# Designing a minibinder for archaeal ribosomal protein eL30

The target is the archaeal large ribosomal subunit protein eL30.

Target sequence: MDLNREIRQAVTTGKVILGPEKSLKSLKLGHAKSVILALNCSEAVRADIEHYAKLAGIPIHFYQGDSAELGLACGKPFLVSVMTVLDPGSSNILNIGGT

Starting binder sequence: SDATFFRIREILFKIEAGGEEGYEELLEELAEEGMKASLRELEKALKVAKKLRKKPKYQKARLRYIEKWLRNLIAERQ

Predicted complex (target, then binder):
């Protein structure tokens, strides 16, 4: 199953948060079900995301591309370094990547 | 109809004109229009983006990434 397809399906049919600031907020509030990070996500952002994801007990997945590639996978004309899934919609995004 | 193309073209001109104020909103609007656009409208939008990128006025990286995004949308419709 194609991860890029599942990402796009989650964006179009589910509820996702794009961007590090809003993603951290959703993690702190306990609304997030998983987080996807681009490979070039900054160390500071990654450390914060890892901290709050561990506290919330949710998985982190690394997208096999940079923020430009993840942005394109989301169908967006802007860079995406952090994608947080609140509702997978009709996607299988929560089942891709093994966790 | 070309209504979505004309809206996309207007957004592209505003992005090429530059400025940081409202740039994020322009990108969000572009994303919405791109999802509505037909294959024909996306092909026309790509031609406009290519023409604007050749101008030396602003960072070509903004328009180059938008071109890549348009190409992906076009490929999805085929």
């Amino acid at each position: 199953m194609d991860l890029n397809r599942e990402i796009r399906q989650a964006v179009t049919t589910g509820k996702v948060i794009l961007g590090p600031e809003k993603s951290l907020k959703s993690l702190k509030l306990g609304h997030a079900k998983s987080v996807i990070l681009a490979l070039n996500c900054s160390e500071a952002v990654r450390a914060d995301i890892e901290h709050y994801a561990k506290l919330a007990g949710i998985p982190i997945h690394f997208y096999q591309g940079d923020s430009a590639e993840l942005g394109l996978a989301c169908g967006k004309p802007f860079l995406v370094s952090v994608m947080t899934v609140l509702d997978p919609g009709s996607s299988n995004i929560l089942n891709i990547g093994g966790t | 109809s070309d209504a979505t193309f004309f809206r996309i073209r207007e957004i592209l001109f505003k992005i090429e004109a530059g400025g940081e104020e409202g740039y994020e909103e322009l990108l969000e609007e572009l994303a919405e229009e791109g999802m509505k656009a037909s294959l024909r409208e996306l092909e026309k939008a790509l031609k406009v983006a290519k023409k604007l990128r050749k101008k030396p006025k602003y960072q070509k990286a903004r328009l180059r990434y938008i071109e890549k995004w348009l190409r992906n949308l076009i490929a999805e419709r085929q």

Nothing here is measured: all structures and effects on binding are computed predictions.

## Helix 2 and a binder loop

Is there any binding benefit from L30Y? None; it is predicted to be a large liability. Leu30, on the binder's helix 2, rests against target Pro77, and with tyrosine there the complex cannot be placed reliably. The larger ring probably does not fit the space beside the proline. The starting design remains the best so far.

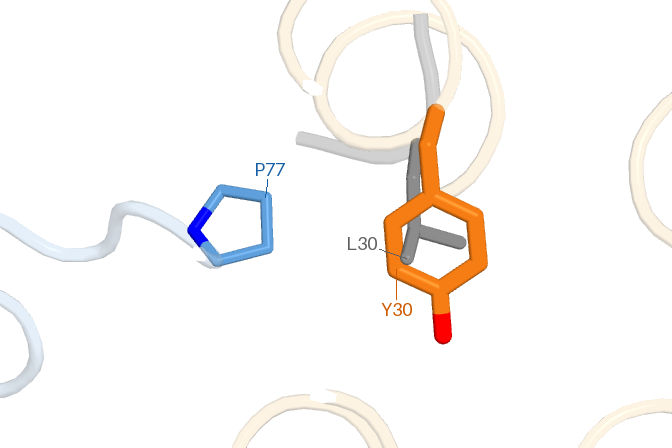
L30Y beside target Pro77, with the old side chain in gray, the new one in orange and the target in blue. In every panel, a dashed line is a polar contact in that particular model; some don't hold up in repeat predictions, and the text doesn't count them.

Would the P56S variant bind better or worse than the best design so far? Better, by prediction, and the change is carried forward. Position 56 lies in a binder loop, where neither proline nor serine makes lasting contact with the target, so the contacts do not explain the gain.

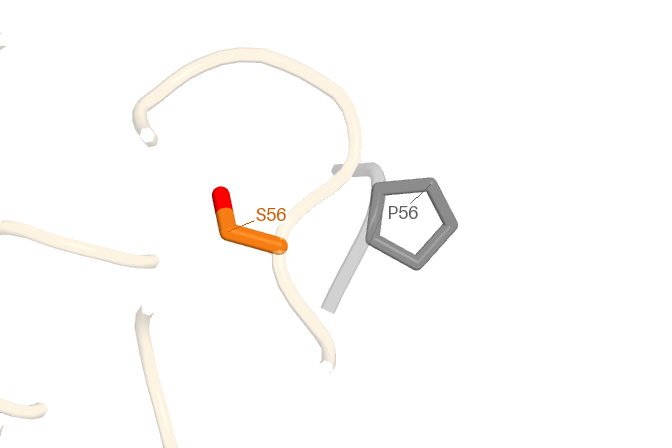
P56S, with the old binder laid onto the new pose and no target residue close enough to draw.

Is the M35D variant a tighter or a looser binder than the best design so far? Tighter, as modelled, so Asp35 is kept. Met35 on helix 2 only grazes target Arg8, whereas aspartate forms a salt bridge with target Lys76. Binder Tyr65 loses its packing against target Phe78 and Leu79, but placing an acid near these basic side chains appears to outweigh that loss.

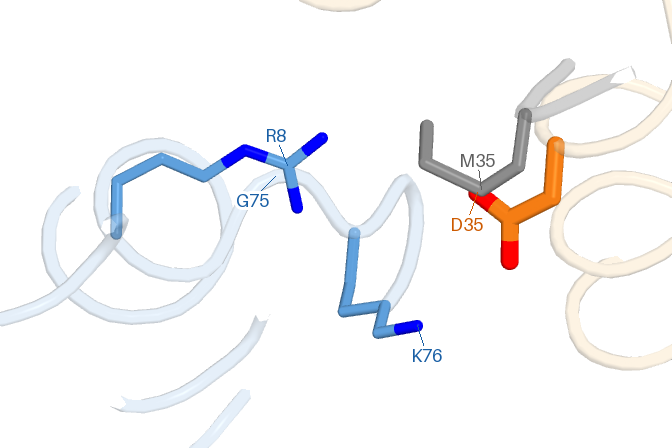
M35D with target Arg8, Gly75 and Lys76.

## Helix 4 and its neighbors on helix 2

If we make W69I, do we gain, keep or lose affinity? Predicted affinity falls sharply, and Trp69 stays. This helix 4 tryptophan lies against target Leu72, Lys76 and Pro77 and hydrogen-bonds to the backbone of Gly75. With isoleucine, the binder adopts a different pose, in which Ile69 meets target Leu55 and Ala56. Isoleucine has neither the broad ring nor its hydrogen-bond donor, which suggests that these help hold the original pose.

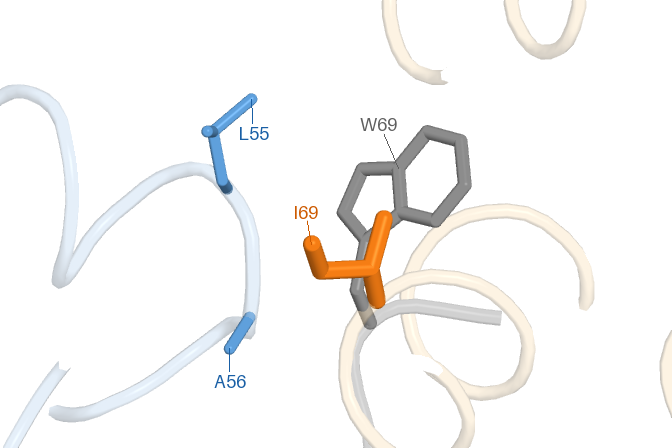
W69I with target Leu55 and Ala56, the old binder laid onto the new pose.

What would you expect from L27V together with E76R? Expect weaker binding; neither change is kept. On helix 2, Leu27 touches target Pro77 and Phe78, while the shorter valine reaches only Phe78. On helix 4, Glu76 forms a salt bridge with target Arg8, and arginine puts a like charge there instead. Binder Asp35 also loses its bridge to target Lys76, although binder Tyr65 gains packing and hydrogen bonds to the target backbone. Repulsion is a plausible cause, but the two changes are not separated.

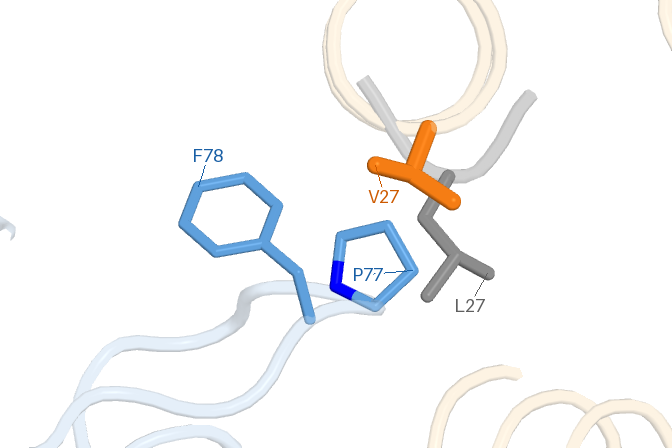
L27V with target Pro77 and Phe78.

Does pairing Y65V with W69Y bring any benefit? No, the predicted cost is large, and the pair is dropped. Tyr65 on helix 4 sits against target Ala68, Leu72 and Pro77 and hydrogen-bonds to the backbones of Ala68 and Phe78; valine merely brushes Leu72 and Pro77. Binder Tyr69 covers target Gly75, Lys76 and Pro77 but lacks tryptophan's hydrogen bond and its Leu72 contact. Both positions seem to lose grip, despite a new contact between binder Glu28 and target Phe78.

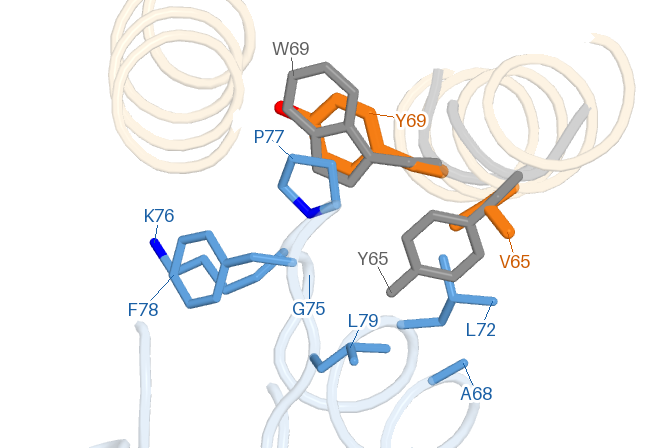
Y65V and W69Y with target Ala68, Leu72 and Gly75 through Leu79.

Would the Y65F variant bind better or worse than the best design so far? It is predicted to bind better, and Phe65 is carried forward. Removing the hydroxyl gives up the backbone hydrogen bonds, yet the ring keeps its contacts with target Ala68, Leu72 and Pro77 and adds packing against Phe78. Binder Asp35 switches its salt bridge from target Lys76 to Arg8. Burying a hydroxyl means stripping water from it, and in this largely nonpolar patch its hydrogen bonds may not repay that cost.

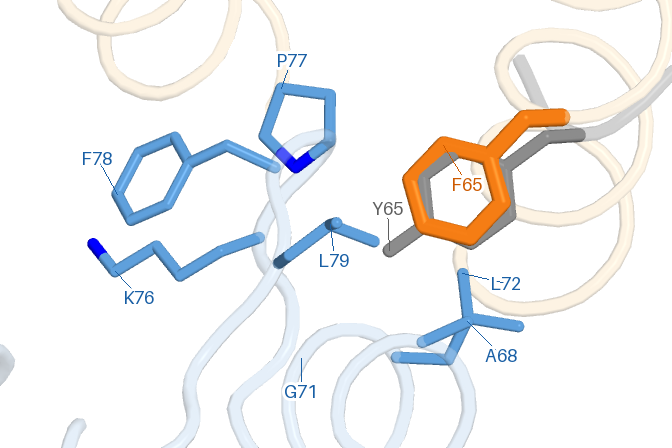
Y65F among target residues including Ala68, Leu72, Pro77 and Phe78.

Is a variant with L27K and I66F a tighter or a looser binder? Much looser, by prediction, so both changes are discarded. Binder Lys27 leans on target Phe78 as leucine does. On helix 4, Phe66 presses against target Pro77, which isoleucine hardly reaches, and Trp69 gains contact with target Leu72. These contacts do not account for the loss. A charge beside a nonpolar surface or crowding by the new ring could be responsible.

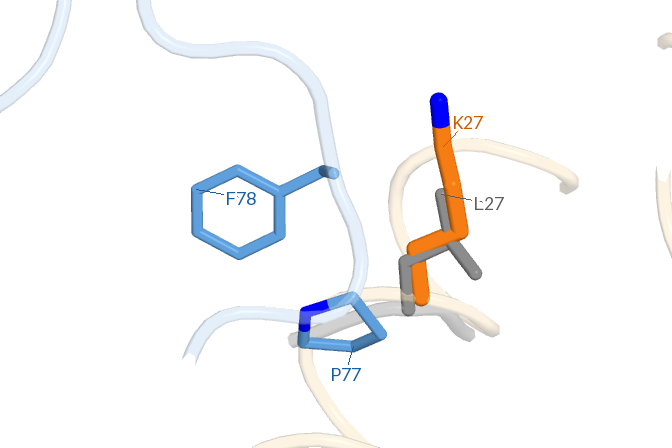
L27K with target Pro77 and Phe78.

If we make N72D and L73I, what happens to affinity? Computed affinity drops steeply, and neither helix 4 change is kept. Binder position 72 only skims target Leu72 as either asparagine or aspartate, while position 73 trades a faint contact with target Arg8 for one with Gly75. Binder Asp35 moves its bridge from target Arg8 to Lys76, and Phe65 loses target Phe78, though binder Leu27 and Ala31 gain contacts with the target loop. The interface may settle less favorably, but neither change can be singled out.

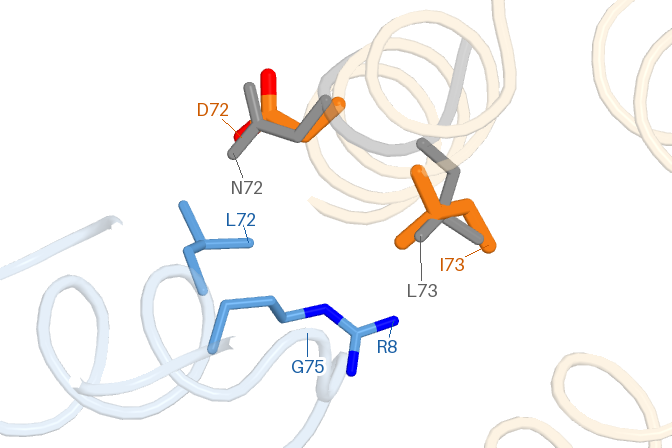
N72D and L73I with target Arg8, Leu72 and Gly75.

What would you expect if K68F were applied to the binder? Expect weaker binding, so Lys68 stays. This helix 4 lysine lies along target Leu72, which phenylalanine scarcely touches. The rigid ring probably cannot follow the surface as the lysine's carbon chain does; a more hydrophobic residue does not necessarily pack better.

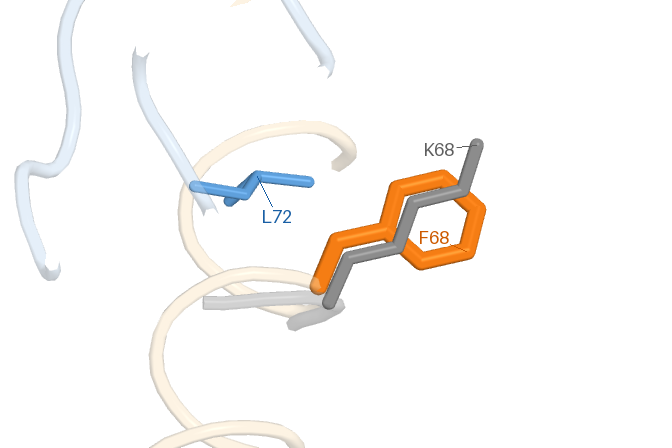
K68F beside target Leu72.

## Around the target-facing side of helix 2

Is there any binding benefit from D35Q? None; it is a predicted liability and is not kept. Binder Asp35 pairs with target Arg8, whereas neutral glutamine makes only a glancing contact with target Thr12. Binder Phe65 and Trp69 gain packing against target Leu79 and Leu72, respectively, but this apparently does not make up for the missing charge.

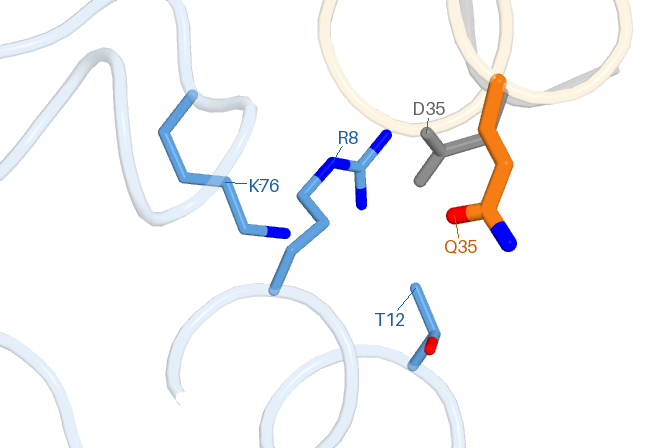
D35Q with target Arg8, Thr12 and Lys76.

Would the A31S variant bind better or worse than the best design so far? Neither; predicted binding is about the same, and Ala31 stays. Both small side chains nestle against target Pro77. The salt bridge from binder Asp35 to target Arg8 disappears without an evident penalty, a reason not to lean too heavily on any single modelled contact.

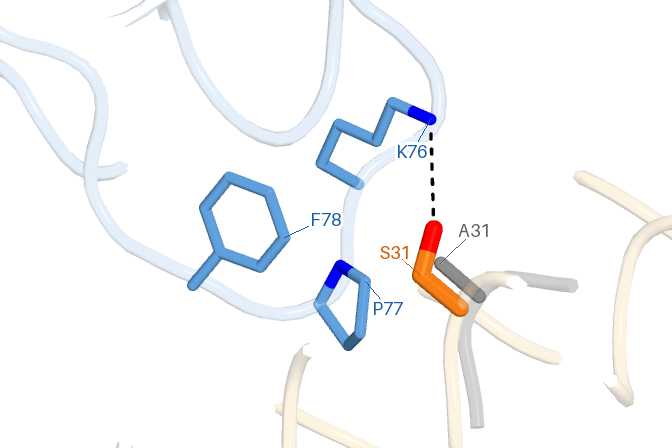
A31S with target Lys76, Pro77 and Phe78.

Is the A31R variant a tighter or a looser binder? Far looser, as computed, and it is set aside. Binder Ala31 sits directly against target Pro77, and with arginine no dependable pose emerges. Since serine is tolerated, the likely difficulty is fitting a long, charged side chain into a narrow space.

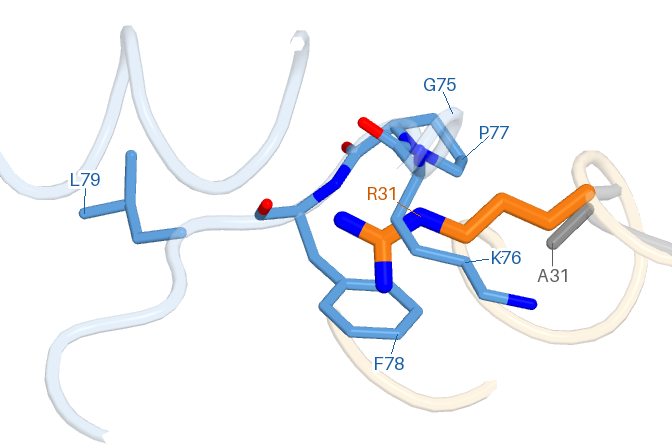
The A31R variant laid onto the earlier design's pose, with target Gly75 through Leu79.

If we make L27E and K68V, do we gain or lose affinity? Predicted affinity is roughly unchanged, so the best design so far stands. Binder Glu27 retains leucine's contact with target Phe78, and Val68 on helix 4 retains lysine's contact with target Leu72. Both positions seem to accept some variety, although opposing effects of the two changes could be cancelling.

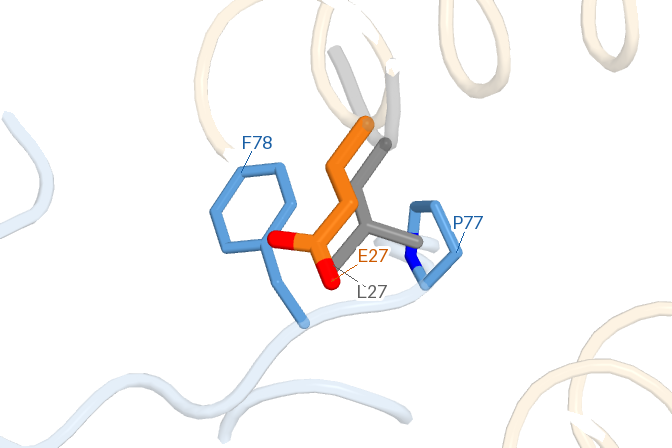
L27E with target Pro77 and Phe78.

What would you expect from combining L30P with F65Y? Expect much weaker binding; the pair is not carried forward. Binder Leu30 and Phe65 both rest on target Pro77, with Phe65 also meeting target Ala68, Leu72 and Phe78. The variant has no reliable placement on the target. Proline is the likelier cause, since it tends to disrupt helices and earlier designs dock with Tyr65, but it is not tested alone.

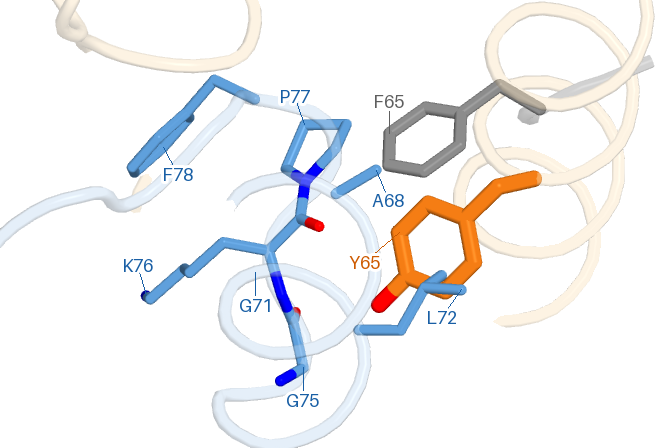
F65Y among target residues including Ala68, Leu72, Pro77 and Phe78.

Do Y23Q and D35E together bring any benefit? Yes, a predicted benefit, and both helix 2 changes are kept. Position 23 has no consistent target contact as either tyrosine or glutamine. Glu35 preserves the salt bridge to target Arg8, while binder Leu27, Phe65 and Trp69 gain packing against target Pro77, Leu79 and Gly75, respectively. The longer acid may let the binder settle more snugly, but Y23Q could contribute indirectly.

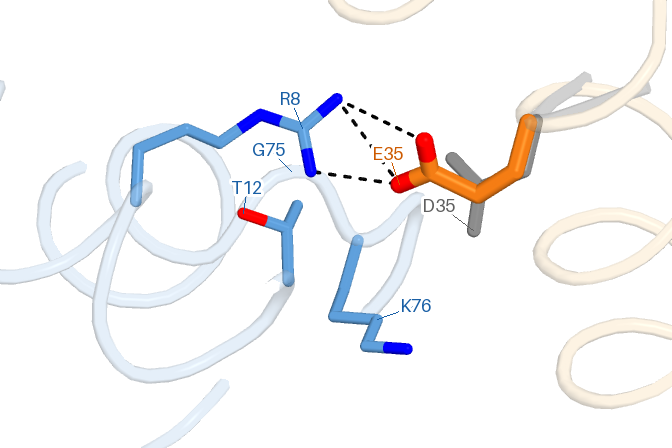
D35E with target Arg8, Thr12, Gly75 and Lys76.

Would a variant with R9F and E28Q bind better or worse than the best design so far? Neither; it is predicted to bind about as well and is not adopted. Position 9, on the binder's helix 1, makes no sustained target contact before or after. On helix 2, Gln28 lies against target Phe78, which glutamate only grazes, but the closer contact brings no evident net gain.

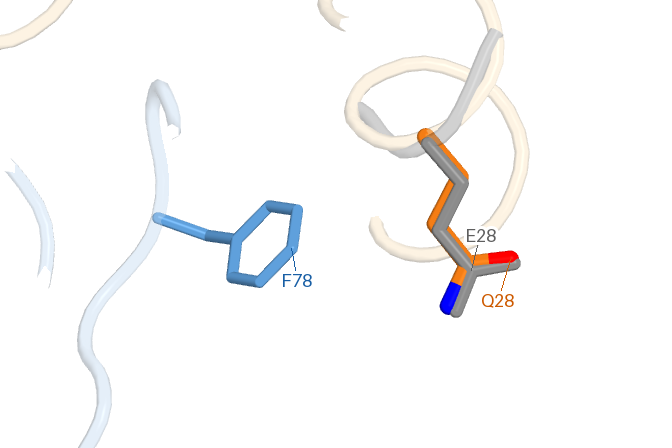
E28Q beside target Phe78.

## The whole interface

The best design overall carries Y23Q, M35E (by way of aspartate), P56S and Y65F. It is predicted to bind far better than the starting design, and its interface is modelled with confidence.

Final binder sequence: SDATFFRIREILFKIEAGGEEGQEELLEELAEEGEKASLRELEKALKVAKKLRKKSKYQKARLRFIEKWLRNLIAERQ

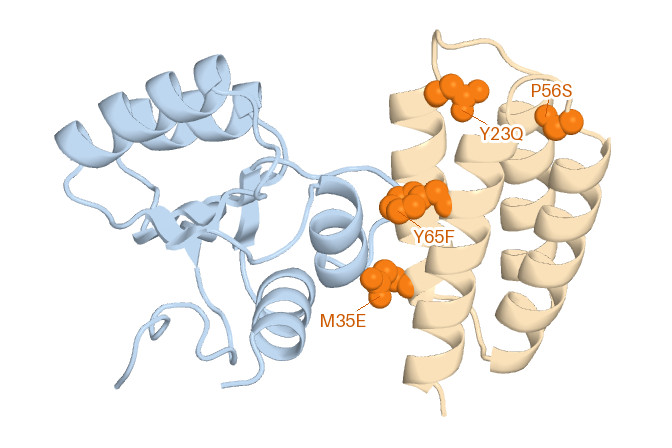
The final complex, with the target in pale blue, the binder in pale orange and the side chains that differ from the start as orange spheres.

The predictions favor two aromatic residues on the binder's helix 4, set against the target loop from Gly75 to Leu79. Position 65 does best as phenylalanine, which also covers target Ala68 and Leu72. Position 69 does best as tryptophan, which combines broad packing with a hydrogen bond to the backbone of target Gly75. On helix 2, the favored partners for target Pro77 are leucine at 30 and a small residue, alanine or serine, at 31.

Near target Arg8, the predictions favor acids: aspartate or glutamate at binder position 35 and, on less direct evidence, glutamate at 76. Binder Arg77 still places a like charge near Arg8, and no variant tests its effect. Binder positions 27 and 68 supply packing against target Phe78 and Leu72 and appear to allow some substitution.

The predictions argue against bulky replacements at binder positions 30 and 31, isoleucine at 69, phenylalanine at 68 and an uncharged residue at 35. Paired changes also caution against proline within helix 2, a small side chain at 65 and a positive charge at 76.